Designing a nanobody against Streptococcus PduH

The target was the PduH protein from Streptococcus.

Target sequence: MTIQLSNKPKIIFYIPKDSETTVFDQVGFGIEEEGIPFEYIQAESVEDVVLTAHRASHESSLLVGIAANKHDIVLHYRNLPKEKYVYRIKQYDGVGNRELRLLGTNAARLVKGVPFNTSSIFDVTF

Starting nanobody, numbered sequentially rather than by an antibody scheme: QVQLQESGGGLVQAGGSLRLSCAASGSISSFNTVGWYRQAPGKQREFVAISRGAINFYAGSVKGRFTISRDNAKNTVYLQMNSLEPEDTAVYYCNVMNLYDNYWGQGTQVTVSA

This is the structural model for those sequences.
Amino acid sequence: MTIQLSNKPKIIFYIPKDSETTVFDQVGFGIEEEGIPFEYIQAESVEDVVLTAHRASHESSLLVGIAANKHDIVLHYRNLPKEKYVYRIKQYDGVGNRELRLLGTNAARLVKGVPFNTSSIFDVTF
Amino acid sequence: QVQLQESGGGLVQAGGSLRLSCAASGSISSFNTVGWYRQAPGKQREFVAISRGAINFYAGSVKGRFTISRDNAKNTVYLQMNSLEPEDTAVYYCNVMNLYDNYWGQGTQVTVSA
């Protein structure tokens, strides 16, 4: 039972089961401020955060997925190869609220197809 | 139903340029995502460029050399290929898609000689 979620369309955001969603509030605020809905999914393990974000993008009817492990957050897009994520924030516990919010903003902008707001803290593969 | 036809391929020397065109039989304005893929002999089809609205993605091997674009008024998708290398030799396919539909062209051969 993994092909489709009940509350589509939404961005899918995988987080570790033992994480409080409030850790990721700024990312969520960024998404919602752009008018795009999202849903957290708590996973038992997020060992490969890039692969998990890609899986989230396949589960999302909006084609955009986010995943976090204990250290990093990854934004991904269904139509990219598994290893070619859009943006990664490494060590997000050391990153300010503005940058976390901006990642969410860019997730929603990817849904809309409008230009990203860039930041030097985003690691890229493109 | 939309039919896509690529053109502009051919034989070119390394360092040269080609512009591929992909003509659609109908309107492409409803397709949020357009793309180019390629397949070399004996290999899987691989991503070259994807455009979603104002956002463009490129394979690392072509970034800085290739540019995807579209002209909705002409129902055409383009790939400008500069500084071509022998490793770019492949059949190139265009693609248009939205949430519901995914259409592919027939392919055009690009051959880059050393």
């Amino acid at each position: 039972m993994t092909i489709q979620l009940s509350n589509k369309p939404k961005i899918i955001f995988y987080i570790p089961k033992d994480s409080e969603t409030t850790v990721f509030d700024q990312v969520g605020f960024g998404i919602e401020e752009e008018g795009i809905p999202f849903e957290y999914i708590q996973a038992e393990s997020v060992e490969d955060v890039v692969l998990t974000a890609h899986r989230a993008s396949h589960e999302s009817s909006l084609l955009v997925g986010i995943a976090a492990n204990k250290h990093d957050i990854v934004l991904h897009y269904r139509n990219l190869p598994k290893e070619k994520y859009v943006y990664r924030i490494k060590q997000y516990d050391g990153v300010g609220n503005r940058e976390l919010r901006l990642l969410g903003t860019n997730a929603a902008r990817l849904v809309k197809g409008v230009p990203f707001n860039t930041s030097s803290i985003f690691d890229v593969t493109f | 139903q939309v039919q896509l036809q690529e053109s502009g391929g051919g034989l070119v020397q390394a360092g040269g340029s080609l512009r591929l065109s992909c003509a659609a039989s109908g309107s492409i304005s409803s397709f949020n995502t357009v793309g180019w893929y390629r397949q070399a002999p004996g290999k899987q089809r691989e991503f070259v460029a994807i455009s979603r609205g104002a956002i463009n993605f490129y394979a690392g091997s072509v970034k800085g050399r290739f540019t995807i674009s579209r002209d909705n008024a002409k129902n055409t998708v383009y790939l400008q290929m500069n500084s071509l290398e022998p490793e770019d030799t492949a059949v190139y396919y265009c693609n248009v898609m939205n949430l519901y539909d995914n259409y592919w062209g027939q392919g055009t051969q690009v051959t880059v000689s050393a």

Nothing here was measured; all structures and effects on binding are computed predictions.

The first mutant changed Leu99 to Arg in the nanobody's CDR3 loop, and predicted binding improved. The leucine had only grazed the target's Ser61 and Leu63. The longer, polar arginine rested against Ser61 and hydrogen bonded to the target's Asn7, so it may have suited this polar patch better. Elsewhere, the nanobody's Thr33 replaced Ile50 as a partner for the target's Asn79. Arg99 was carried forward.

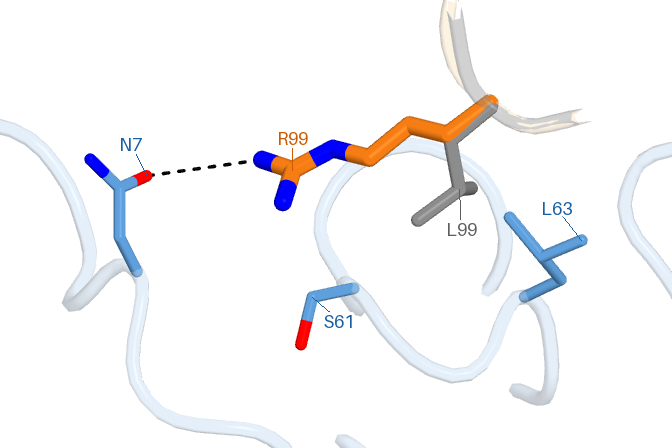
Leu99 to Arg beside target Asn7, Ser61 and Leu63, overlaid on the new pose, with the old side chain gray, the new one orange and target residues blue. Dashes in these pictures mark polar contacts in a single prediction; the text counts only contacts that most of the models share.

Phe57 to Tyr, in CDR2, greatly weakened predicted binding relative to the best design so far. The phenylalanine had nestled among the target's Leu80, Val86, Leu110 and Phe126, whereas the mutant could not be placed reliably. Tyrosine adds only a hydroxyl, which was probably costly to bury among such nonpolar neighbors.

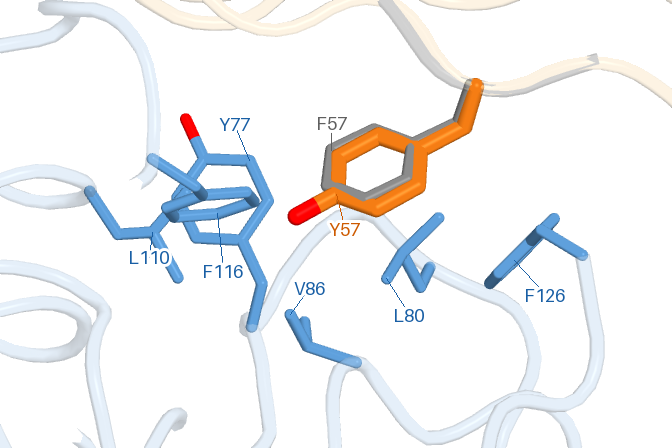
Phe57 to Tyr, overlaid on the earlier pose, among target Leu80, Val86, Leu110 and Phe126.

With Ile50 to Asp and Gly53 to Pro in place in CDR2, predicted binding fell sharply. Ile50 had lightly touched the target's Asn79 and Leu80, and Gly53 the target's Gly113, but the mutant gave no credible complex. A charge near leucine or proline's restricted backbone could have been responsible; the two effects could not be separated.

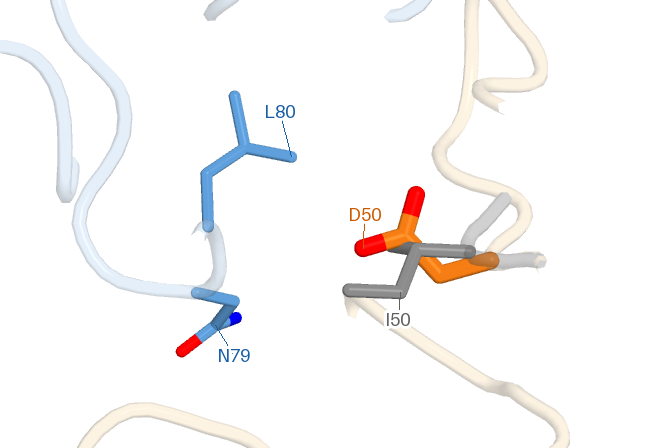
Ile50 to Asp, overlaid on the earlier pose, near target Asn79 and Leu80.

According to the model, Asn32 to Asp in CDR1 with Met97 to Glu in CDR3 likely enhanced binding. Asn32 had brushed the target's Leu63 and Tyr77, and Asp32 made no lasting contact. Met97 had simply leaned on the target's Asn79, whereas Glu97 hydrogen bonded to it and formed a salt bridge with neighboring Arg78. That charge pair was a plausible explanation, although this mutant alone could not assign the credit. Both substitutions were kept.

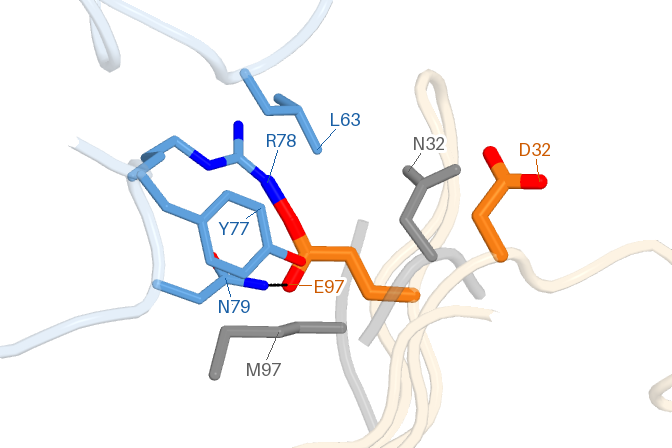
Met97 to Glu and Asn32 to Asp, with target Leu63, Tyr77, Arg78 and Asn79.

For the Arg52 to Phe mutant in CDR2, predicted binding deteriorated severely. The arginine had lain against the target's Tyr77 and hydrogen bonded to the backbone of its Leu110 and Val111. A phenyl ring cannot donate such bonds, which may be why no convincing complex emerged.

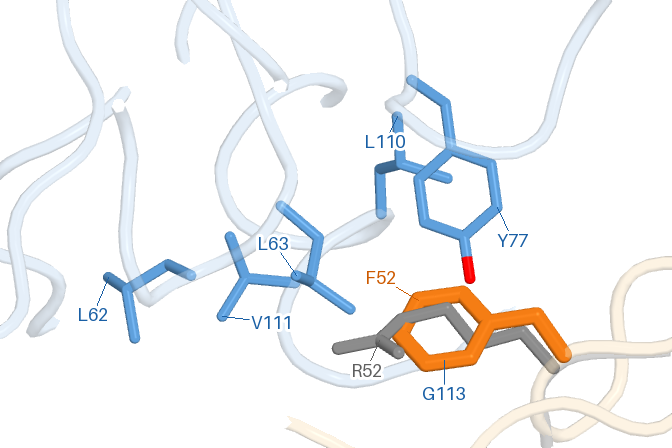
Arg52 to Phe, near target Tyr77, Leu110 and Val111.

Glu97 to Lys with Arg99 to Tyr, both in CDR3, greatly weakened modelled binding and left the nanobody's placement uncertain. In the best design so far, Arg99 now only skimmed the target's Ser61, while Glu97 held the target's Arg78 and Asn79. Repulsion between lysine and Arg78 was a reasonable suspect, but the tyrosine could also have contributed.

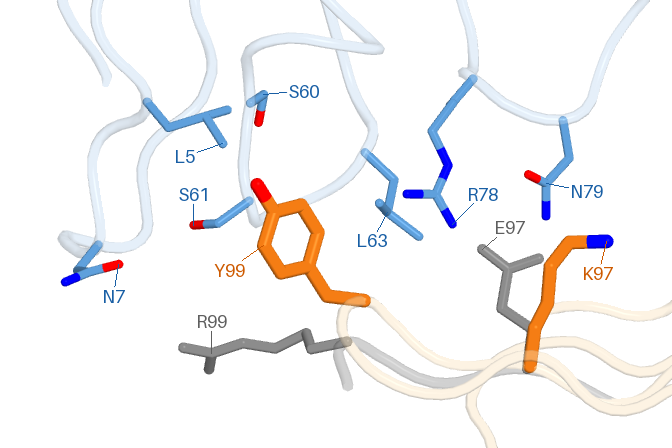
Glu97 to Lys and Arg99 to Tyr, overlaid on the earlier pose, near target Asn7, Ser61, Arg78 and Asn79.

With Gly53 to Ile in place in CDR2, computed binding fell steeply. Isoleucine pressed against the target's Gly113, which glycine had hardly reached, but the nanobody's framework Lys63 lost its hydrogen bond to the backbone of the target's Phe126. A bulky, branched residue may have strained the loop, outweighing the added contact.

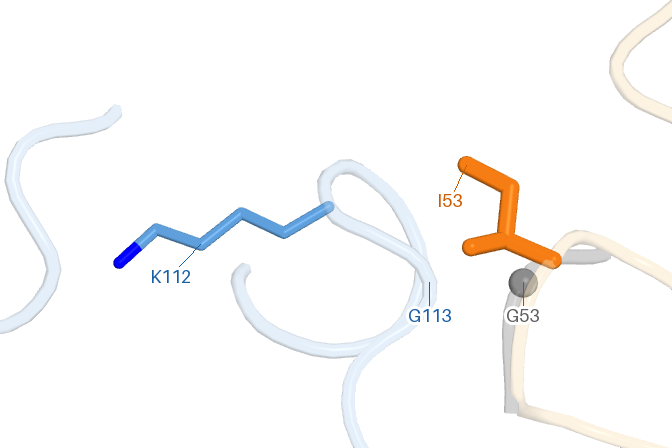
Gly53 to Ile, beside target Lys112 and Gly113.

The model suggested that Thr33 to Val in CDR1 with Ile50 to Val in CDR2 had little effect on binding. Position 33 gave up its hydroxyl and its hydrogen bond to the target's Tyr77, while Val50 kept contact with the target's Asn79 and added Tyr77. The nanobody's Arg52 traded a bond to the target backbone at Leu110 for one at Leu62. Gains and losses perhaps cancelled, and neither substitution was kept.

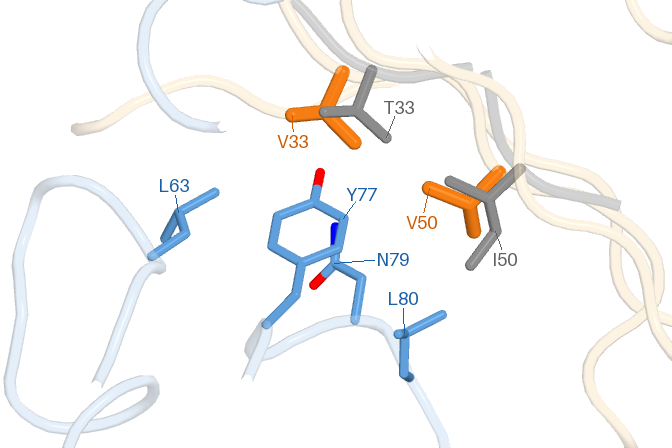
Ile50 to Val and Thr33 to Val, with target Leu63, Tyr77, Asn79 and Leu80.

For the CDR2 mutant combining Gly53 to Tyr and Phe57 to Leu, predicted binding deteriorated greatly, and no dependable arrangement was found. Leucine probably filled less of the hydrophobic site around the target's Leu80, Val86 and Leu110, while tyrosine may have crowded the approach to its Gly113. Either could have done the damage.

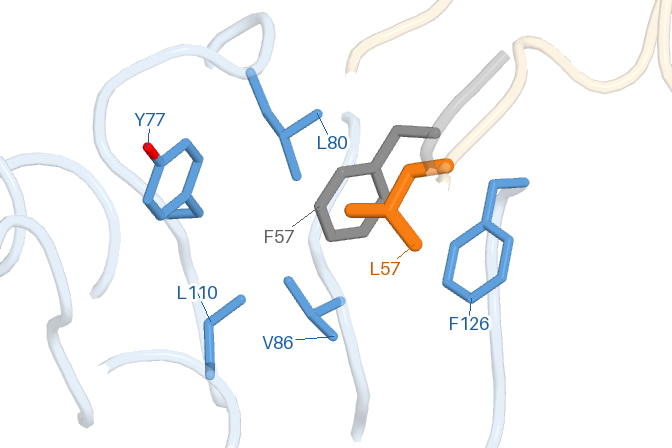
Phe57 to Leu, among target Tyr77, Leu80, Val86, Leu110 and Phe126.

Phe57 to Trp substantially weakened predicted binding. The larger ring still met the target's Tyr77, Leu80, Leu110 and Phe126, but no longer its Val86. In the nanobody's framework, Phe47 lost contact with Leu80, and Lys63 lost its bond to Phe126. Aromatic character was apparently not enough: the site seemed to select for phenylalanine's size and shape.

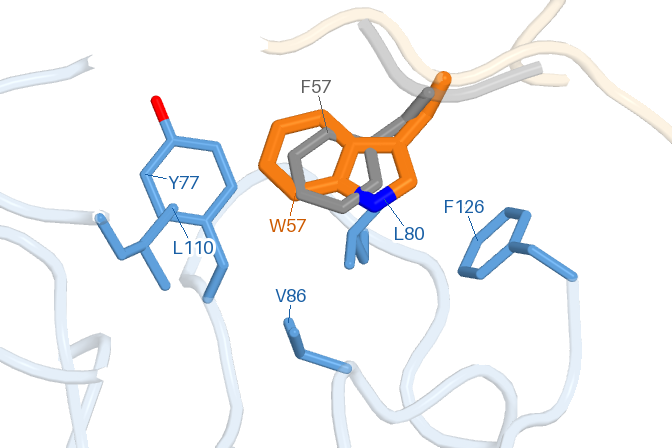
Phe57 to Trp, among target Tyr77, Leu80, Val86, Leu110 and Phe126.

With Arg52 to Asn in place, expected binding fell a long way, and the model could not settle on a complex. Asparagine can donate hydrogen bonds, but it was probably too short to reach the target backbone at Leu110 and Val111 as arginine had.

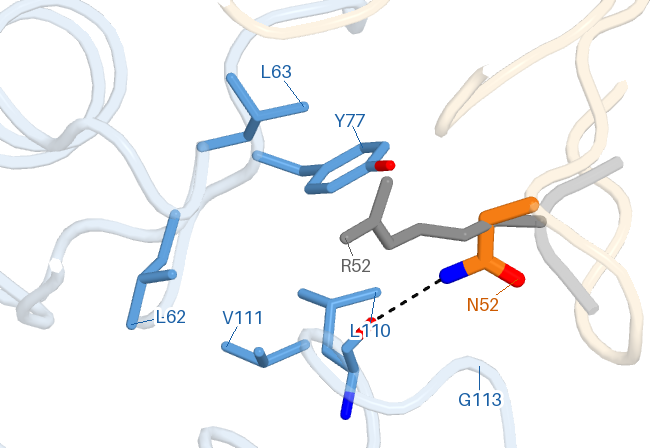
Arg52 to Asn, near target Tyr77, Leu110 and Val111.

By the model's account, Ile55 to Met in CDR2 likely diminished binding severely. Isoleucine had fitted against the target's Leu110, Gly113, Val114 and Phe116, whereas the mutant had no well-defined position on the target. Both residues are hydrophobic, so replacing a compact, branched side chain with a long, flexible one was the likelier problem.

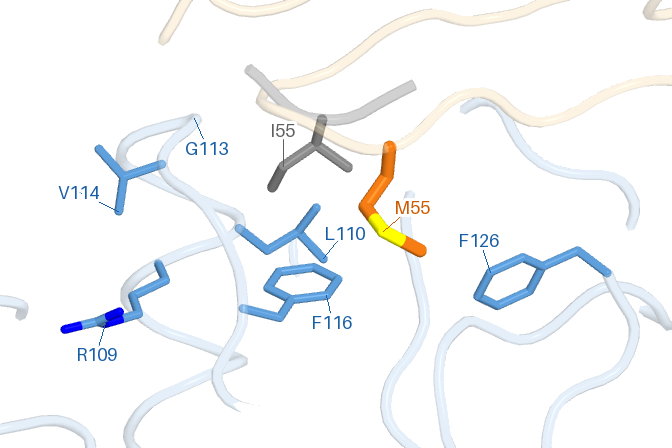
Ile55 to Met, near target Leu110, Gly113, Val114 and Phe116.

For the Gly53 to Ser mutant, predicted binding persisted roughly unchanged. Where glycine had just brushed the target's Gly113, serine hydrogen bonded to the target backbone at Val114 and touched Phe116. However, the nanobody shifted: its Ala54 lost a backbone hydrogen bond to Gly113, and its Ile55 came away from Leu110 and Gly113. New contacts seemed merely to replace old ones, and glycine was retained.

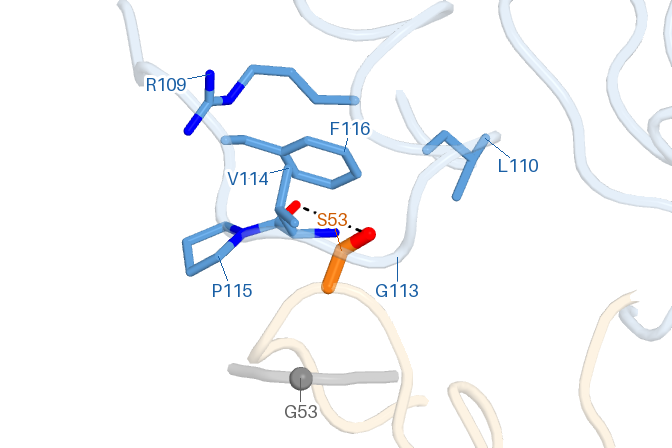
Gly53 to Ser, overlaid on the new pose, near target Gly113, Val114 and Phe116.

Glu97 to Lys, this time alone, greatly weakened computed binding, and no trustworthy complex remained. Glutamate had paired with the target's Arg78 and bonded to its Asn79, so lysine presumably set like charges against each other. This substitution was damaging even without the earlier tyrosine at position 99.

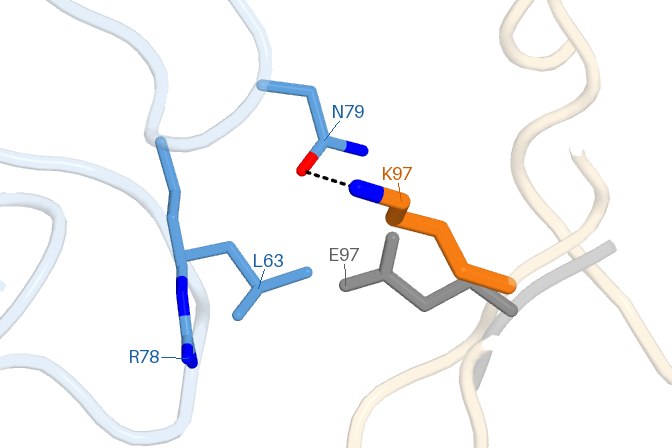
Glu97 to Lys, beside target Leu63, Arg78 and Asn79.

With Glu97 to Met in place, restoring the starting residue, predicted binding fell, though less than with lysine. Methionine lay against the target's Asn79 but offered neither the hydrogen bond to it nor the salt bridge to Arg78. Because the nanobody still carried Asp32, this reversal isolated a contribution from Glu97. The order of negative, then neutral, then positive fitted an interaction with arginine.

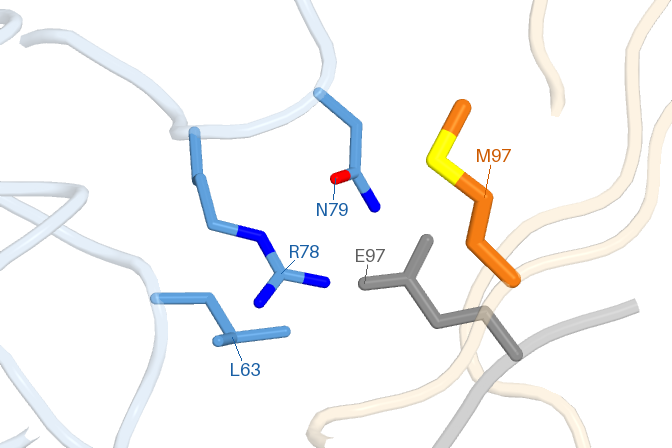
Glu97 to Met, beside target Leu63, Arg78 and Asn79.

From what the model said, Asn56 to Leu in CDR2 likely enhanced binding. The position lies between the nanobody's Ile55 and Phe57, yet neither asparagine nor leucine touched the target consistently, so the contacts did not explain the gain. Leu56 was carried forward.

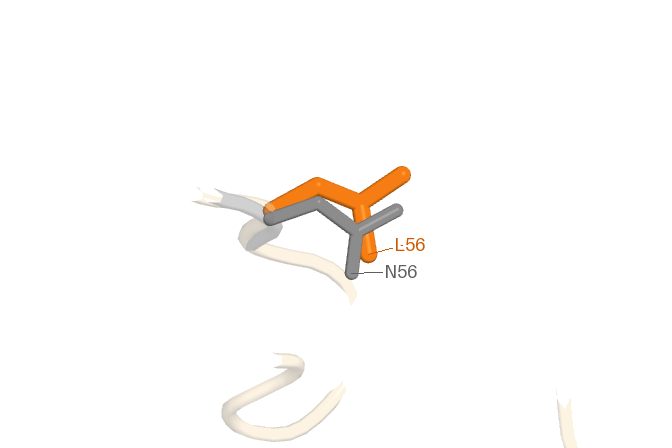
Asn56 to Leu, with no target residue near enough to be drawn.

For the mutant pairing Arg52 to Lys with Ile55 to Val, modelled binding stayed about level. Lysine, also long and positive, lay along the target's Tyr77, Leu110 and Val111 and kept the backbone bond to Val111, though not to Leu110. Valine, branched like isoleucine, still met the target's Gly113 and Phe116 but lost Leu110 and Val114. These conservative substitutions apparently preserved enough of the chemistry, but they were not adopted.

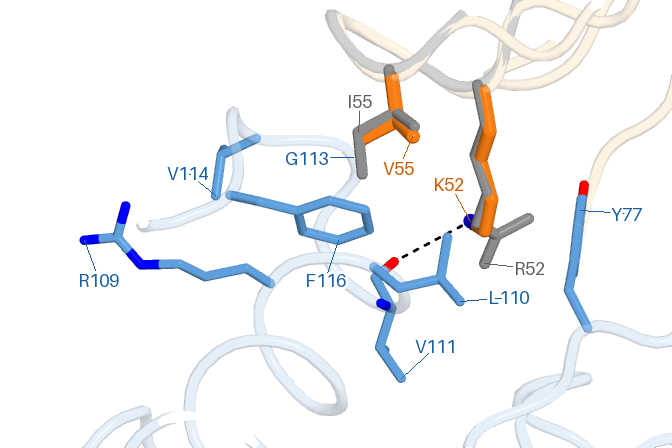
Arg52 to Lys and Ile55 to Val, with target Tyr77, Leu110, Val111, Gly113 and Phe116.

Arg52 to Tyr with Ile55 to Tyr sharply weakened predicted binding, leaving no reliable placement. Two large rings probably could not reproduce arginine's bonds to the target backbone or isoleucine's fit against the target's Val114 and Phe116, although their separate effects were unknown.

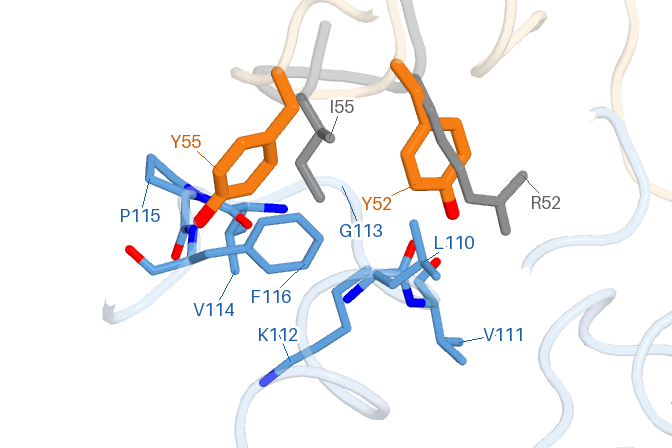
Arg52 to Tyr and Ile55 to Tyr, overlaid on the earlier pose, along target Leu110 through Phe116.

The best design overall carried Asn32 to Asp, Asn56 to Leu, Met97 to Glu and Leu99 to Arg. It was predicted to bind far better than the starting nanobody, with moderate confidence in the modelled interface.

Final sequence: QVQLQESGGGLVQAGGSLRLSCAASGSISSFDTVGWYRQAPGKQREFVAISRGAILFYAGSVKGRFTISRDNAKNTVYLQMNSLEPEDTAVYYCNVENRYDNYWGQGTQVTVSA

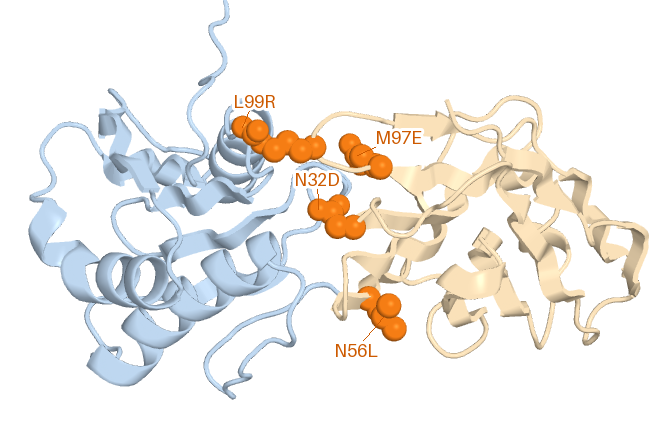
The final complex, with the target pale blue, the nanobody pale orange and side chains that differ from the start as orange spheres.

The predictions favored a binder anchored by CDR2. Position 57 did best with phenylalanine, seated among the target's Tyr77, Leu80, Val86, Leu110 and Phe126. Position 55 suited a compact, branched hydrophobic residue, and position 52 a long, positive hydrogen bond donor able to reach the target backbone near Val111. Position 53 tolerated glycine or serine. The nanobody's Ala54 and Lys63 added bonds to the target backbone and its Phe47 added hydrophobic contact, though none of these was varied.

In CDR3, the predictions favored glutamate at position 97, facing the target's Arg78 and Asn79. Arginine at 99 and leucine at 56 each helped when introduced, although neither made a firm contact in the final complex, and the value of Asp32 alone remained unknown. The predictions argued against a positive charge at 97, short or aromatic residues at 52, bulk at 53, methionine at 55, and an added hydroxyl or larger ring at 57.